# Mutational analysis of a minibinder against an Acidovorax DUF7673 domain-containing protein

The target was a DUF7673 domain-containing protein from Acidovorax.

Target sequence: MSDLLTEPTETTVVDRAALYAARREAENRRLLAQFDAEELDAVRGLFETARKHWDTGGGGTVARLLLGIYNGTRFPFDLTDLRRLDGRNLAMALTVLRMDAHYCRAEVHVILSALLDDMTVQSRMEVWAYDMGLKHRAKKAEAEEMRRRVYP

Starting binder sequence: MTEEERRNLEEFVKENLGFLSDEDVEVALDIVDEVLEEDGEKVSANDMIQLVIAEIEERRERNGEPPLSRKEKNDIGLTLMIGYSSILAKRRQ

The two are predicted to dock like this:
Amino acid sequence: MSDLLTEPTETTVVDRAALYAARREAENRRLLAQFDAEELDAVRGLFETARKHWDTGGGGTVARLLLGIYNGTRFPFDLTDLRRLDGRNLAMALTVLRMDAHYCRAEVHVILSALLDDMTVQSRMEVWAYDMGLKHRAKKAEAEEMRRRVYP
Amino acid sequence: MTEEERRNLEEFVKENLGFLSDEDVEVALDIVDEVLEEDGEKVSANDMIQLVIAEIEERRERNGEPPLSRKEKNDIGLTLMIGYSSILAKRRQ
């Protein structure tokens, strides 16, 4: 009846979180392996531009483009607005459009969630829609609370 | 969590996440409680949220219940981020 015979019977929340983080990392890696570096860099770059600059003309255009790819029925995108993008954002936009249109291997918000390891990406995109005046197509209560708590 | 904090979070979760059973809500509250015992210093909010989702899915699988949809997972994430941050903010007052 030594301590060596006693199985550890308690796993801490830290240990459980680490276990699931490792599983999640493997699943994300498997998903992302379907895409090349240019595709992933473009998706990440557009998302960062939208996240940081959605309230500007160019950043707002990127945010609306991502919303259109995410859900074109709810968030139609005017293709002539591509003329408003600088050269870098345009190159990334064309990469993501080709990636999504030809073989939609995963939805853009799913790719981003895996790339960022972040389960709130879809909700963040809904907040952009609300803040840019598409609010009857987004959940107002969630957007208002998200702005107050996460993006002060 | 204090009894008041847990009760308030429970009400907030049930109000916003009607698709969760009482058992699902209990899983979420227990995990938040455990994370807050460490003052949230050892487990990020994102890791906590994803742990909640994972453990709810495991409980549902054991009981033959349907898994969470991606939409439901995101709703859990948003709701818990808000509720958890509110607790931390009030503790700093």

All structures and effects described here were predicted by computation, and none was measured experimentally.

(1) The E58D mutation shortened a glutamate in binder helix 3 that packed against and hydrogen-bonded to target Y20 and formed a salt bridge with target R23. Its predicted effect on binding was neutral, and the starting design remained the parent, the basis for each new variant and comparison. D58 made no stable target contact, suggesting that these interactions were dispensable.

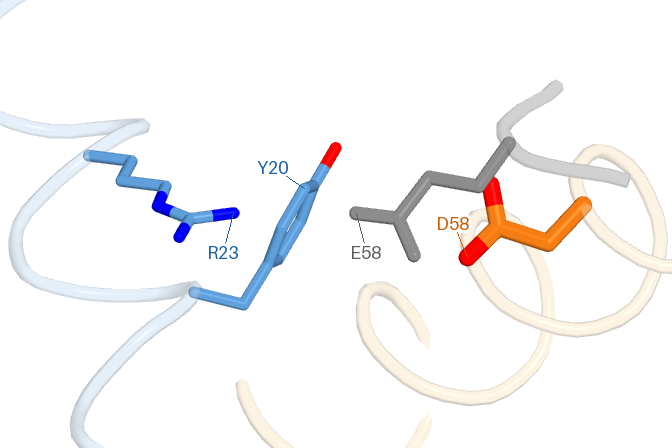
E58D beside target Y20 and R23, with the old side chain in gray, the new one in orange and target residues in blue. The close-ups each come from a single predicted structure, whose polar contacts are dashed; the text goes by what most predictions agree on, which may be fewer bonds.

(2) E34R reversed the charge of a helix 2 residue that lay against target V13 and paired with target R16. The mutation was predicted to weaken binding and was discarded. R34 still touched V13, but the salt bridge was gone, and a positive charge near R16 was probably repulsive.

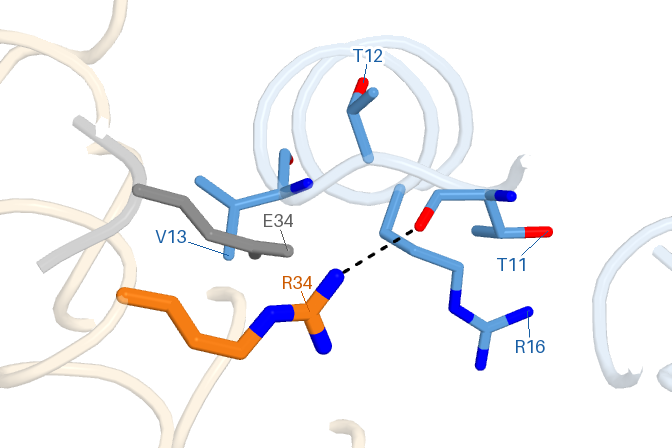
E34R with target T11, T12, V13 and R16.

(3) N46Y replaced a helix 3 asparagine that hydrogen-bonded to the backbone of target D117. Predicted binding after N46Y was weaker, so the parent was kept. Y46 only grazed target D118, and binder Q50 and K73 lost their packing against target M119. The ring probably fitted poorly against a loop that the small amide could engage.

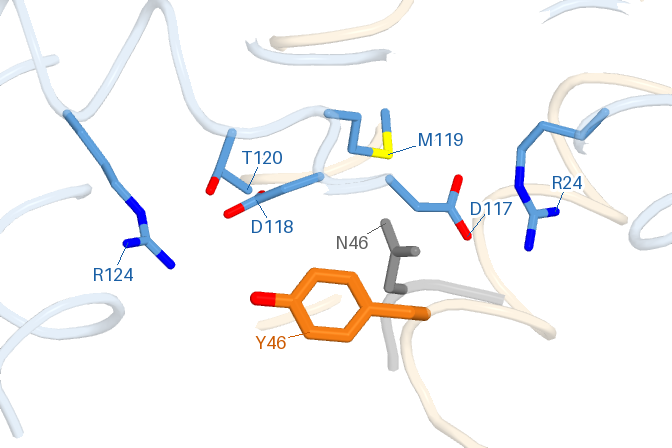
N46Y with target R24, D117, D118 and M119.

(4) S86L placed leucine at a helix 4 position that had no stable target contact. The computed effect was neutral for binding, and the mutation was not retained. L86 merely brushed target R149, likely burying too little nonpolar surface to matter.

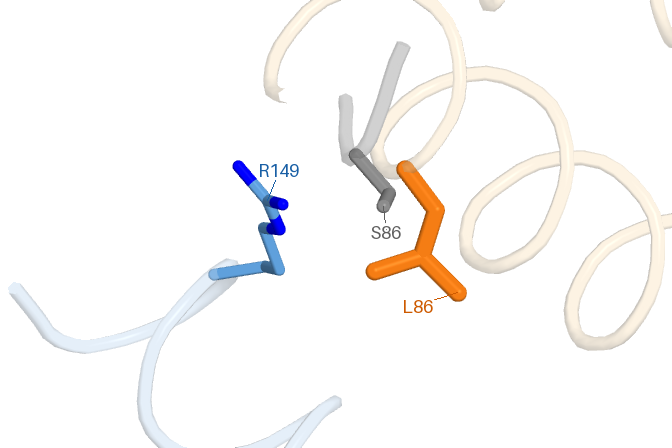
S86L with target R149.

(5) E34D shortened the helix 2 glutamate that contacted target V13 and R16, preserving its charge. It left modelled binding essentially unchanged and was not adopted. D34 kept the V13 contact but lost the salt bridge. The penalty for E34R therefore seemed to arise from the added arginine more than from the missing ion pair.

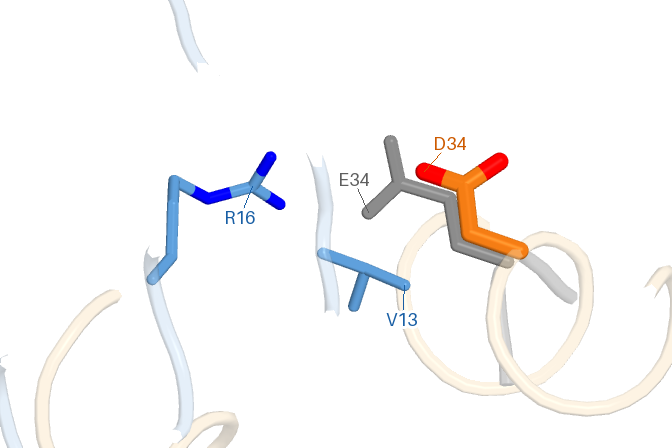
E34D with target V13 and R16.

(6) A54K substituted lysine for a helix 3 alanine that rested on target Y20. Predicted binding afterward was about the same, and the parent stood. K54 still packed against Y20, although binder E58 no longer did. The hydrocarbon stem of lysine may have stood in for the alanine methyl group, with its flexibility easing the proximity of target R23.

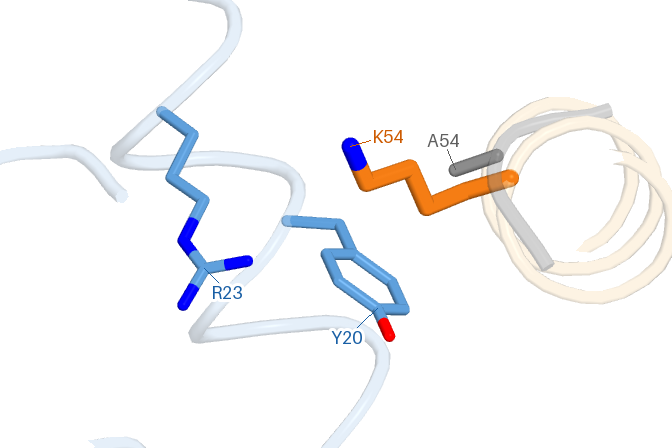
A54K with target Y20 and R23.

(7) Q50R altered a helix 3 glutamine that hydrogen-bonded to target R24 and packed against target R24 and M119. The predicted effect was highly unfavorable for binding, and the variant was rejected. No reliable bound arrangement emerged, so new contacts could not be assigned. A larger, cationic side chain may have crowded and repelled R24.

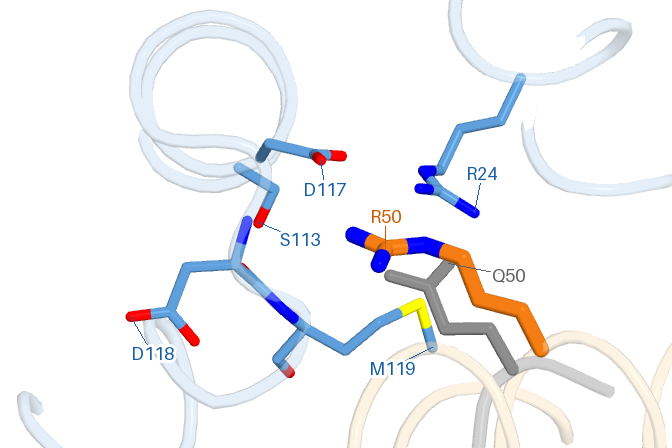
Q50R with target R24, D117, D118 and M119.

(8) K71Q removed a helix 4 positive charge that lay close to target K139. The mutation left predicted binding much as it was and was not carried forward. Q71 hydrogen-bonded to target Q122, while binder N74 lost its bond to that residue's backbone, so gains and losses may have cancelled.

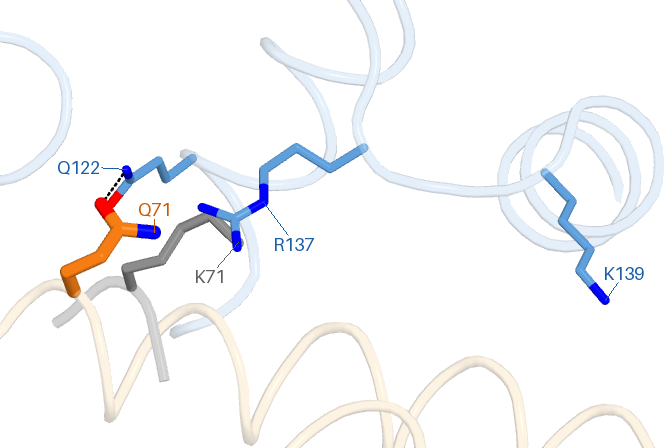
K71Q with target Q122, R137 and K139.

(9) A54S added a hydroxyl to the helix 3 alanine facing target Y20. Computed binding after A54S was weaker, and the parent was retained. S54 still contacted Y20, while binder R70 lost its packing against target V110. Given the tolerance for lysine, the ring probably preferred a hydrocarbon neighbor to a closely held hydroxyl.

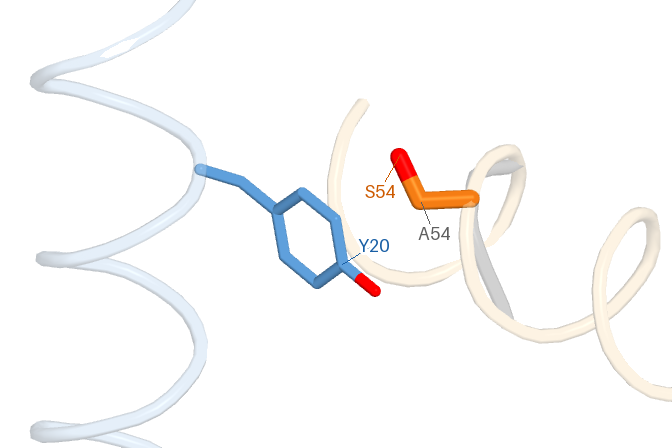
A54S with target Y20, the parent binder superimposed on the variant's pose.

(10) N46Y+E58F introduced two aromatic residues into helix 3, where N46 had bonded to the target D117 backbone and E58 had engaged target Y20 and R23. The modelled effect was strongly unfavorable for binding, and the pair was dropped. The binder could not be placed with confidence. N46Y had been detrimental alone, and E58F apparently compounded the damage, although it was not examined separately.

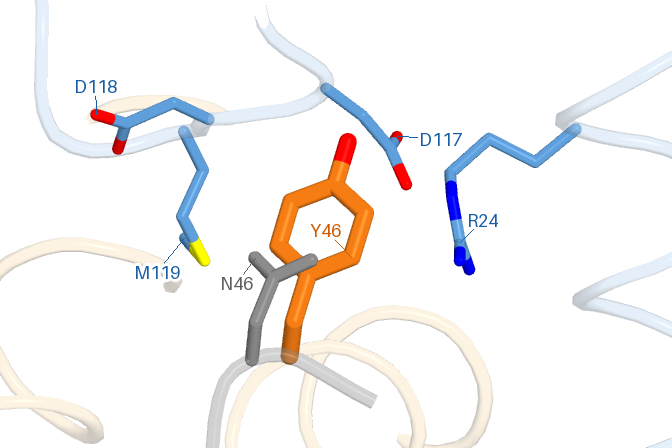
N46Y, from the double mutant, with target R24, D117, D118 and M119.

(11) Q50K+N74T changed two residues that packed against target M119; Q50 in helix 3 also bonded to target R24, and N74 in helix 4 to the target Q122 backbone. The pair was predicted to weaken binding greatly and was rejected. No dependable complex was obtained. The resemblance to Q50R suggested that position 50 disfavored cations, but a contribution from N74T could not be excluded.

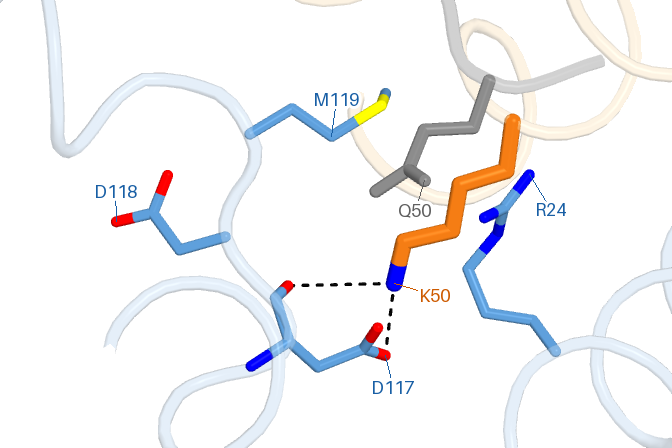
Q50K with target R24, D117, D118 and M119.

(12) D47T+R70Q replaced a helix 3 aspartate, paired with target R24 and close to target D117, and a helix 4 arginine lying against target V110. Predicted binding was weaker after these mutations, and neither was kept. T47 touched target A17 and hydrogen-bonded to R24, whereas Q70 had no persistent partner. Packing against target Y20 and M119 also diminished, but this variant alone could not apportion the loss.

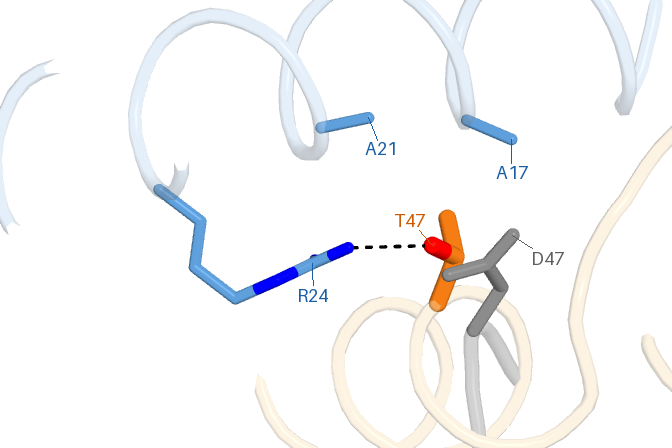
D47T with target A17, A21 and R24.

(13) D75Y+I82S modified helix 4, where D75 paired with target K139 near target E142, and I82 packed against target E145 and R149. The expected effect on binding was neutral, leaving the parent in place. Y75 lay against target M146, while S82 made no lasting contact. One new nonpolar contact may have offset the loss of another.

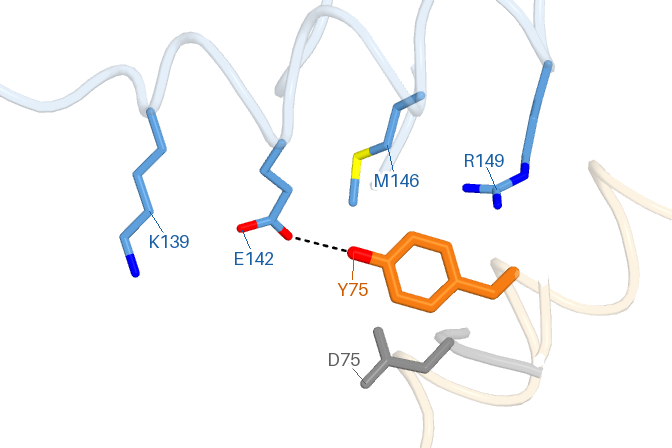
D75Y with target K139, E142, M146 and R149.

(14) N74S shortened the helix 4 asparagine that touched target M119 and bonded to the target Q122 backbone. The mutation was predicted to strengthen binding, and this variant became the parent. S74 hydrogen-bonded to the backbone of target M119, T120 and S123 and to the S123 side chain, while binder K71 gained packing against target Q122 and E126. The small hydroxyl probably allowed a closer fit where the target loop entered a helix.

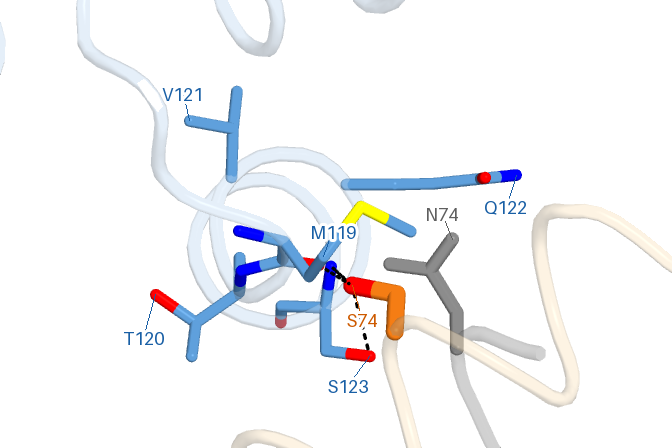
N74S with target M119, T120, V121, Q122 and S123.

(15) E58V+G77T, made on the N74S parent, replaced the helix 3 glutamate bonded to target Y20 and a helix 4 glycine that lightly touched target T120. Modelled binding afterward was much weaker, and the variant was discarded. V58 only skimmed Y20, T77 made marginal contact with target M119 and T120, and binder F12 and E15 lost their hold on target R149. Both new residues were β-branched and may have strained their helices, and T77 may have obstructed close approach, but neither mutation was isolated.

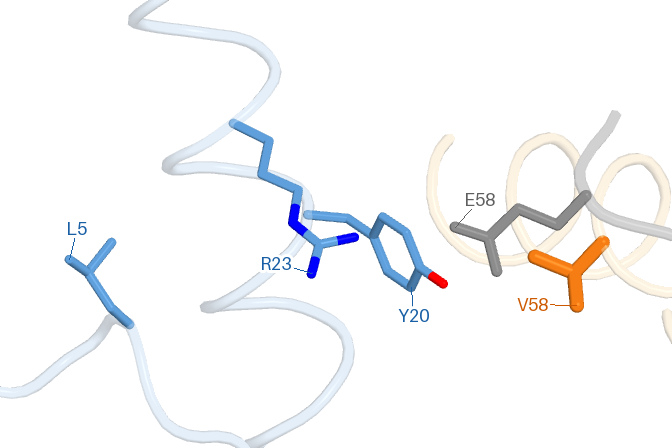
E58V with target L5, Y20 and R23.

(16) R70Q alone changed the helix 4 arginine, which in this parent packed against target H109 and V110. Its predicted effect was neutral for binding, and it was not adopted. Q70 made only glancing contacts with target H109, S113, M119 and Q122. The arginine's packing thus seemed dispensable here, which tentatively implicated D47T in variant 12, although the parents differed.

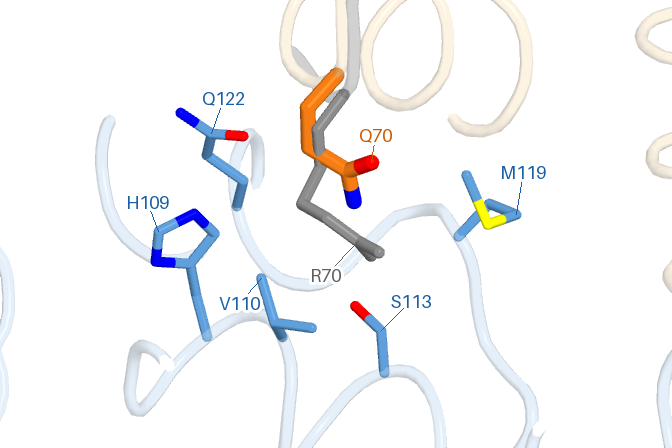
R70Q with target H109, V110, S113, M119 and Q122.

(17) D47K+K71S reversed the helix 3 charge paired with target R24 and shortened a helix 4 lysine that packed against target Q122 and E126 and formed a salt bridge with target E142. The pair was predicted to strengthen binding greatly and was carried forward. The binder shifted on the target: S71 hydrogen-bonded to target E107, binder N16 bonded to target R137, and binder N46 gained contacts with target D118 and the M119 backbone. K47 sat near the like-charged R24, so its own contacts did not explain the gain. The new placement was the likely cause, but neither mutation could be credited alone.

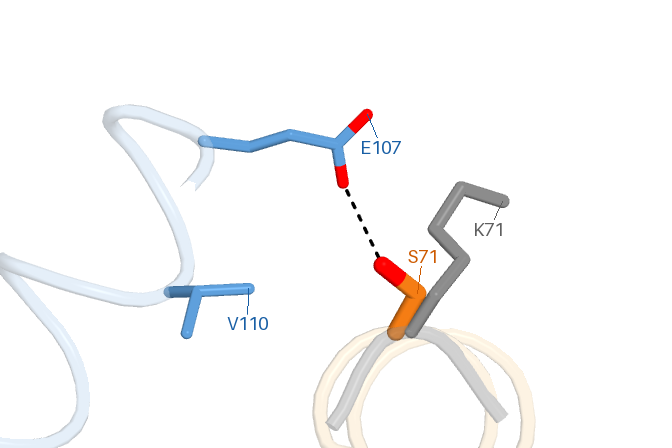
K71S with target E107 and V110, the parent binder superimposed on the variant's pose.

The best design was D47K+K71S+N74S, which had a confidently modelled interface and far stronger predicted binding than the starting binder.

Final binder sequence: MTEEERRNLEEFVKENLGFLSDEDVEVALDIVDEVLEEDGEKVSANKMIQLVIAEIEERRERNGEPPLSRSEKSDIGLTLMIGYSSILAKRRQ

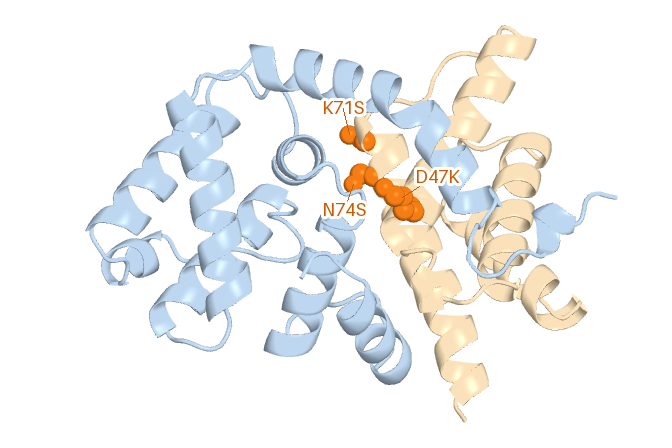
The final complex, with the target in pale blue, the binder in pale orange and the side chains changed by D47K+K71S+N74S as orange spheres.

Overall, the predictions favored an interface carried mainly by binder helices 3 and 4. Nonpolar binder residues V35, V43, L51 and A54 covered the target helix from V13 to Y20, flanked by acidic E34, E55 and E61 opposite target R16 and R23. Binder I49 and I53 packed against target M119, while L78, M81 and I82 covered the surface around target S123 and M146. In the shifted pose, basic binder residues R70 and K73 paired with target E27. Many of these positions were never varied, so their roles rested on the modelled structure alone.

Among the mutated binder positions, the predictions favored neutral amides at 46 and 50 beside the target D117 loop, an acidic residue at 34, a side chain offering hydrocarbon packing at 54, and serine at 74, which bonded to target Q122 in the final pose. Lysine at 47 and serine at 71 were favored as a pair. The predictions argued against arginine at 34 or 50, tyrosine at 46 and serine at 54, as well as the combinations N46Y+E58F, Q50K+N74T, D47T+R70Q and E58V+G77T.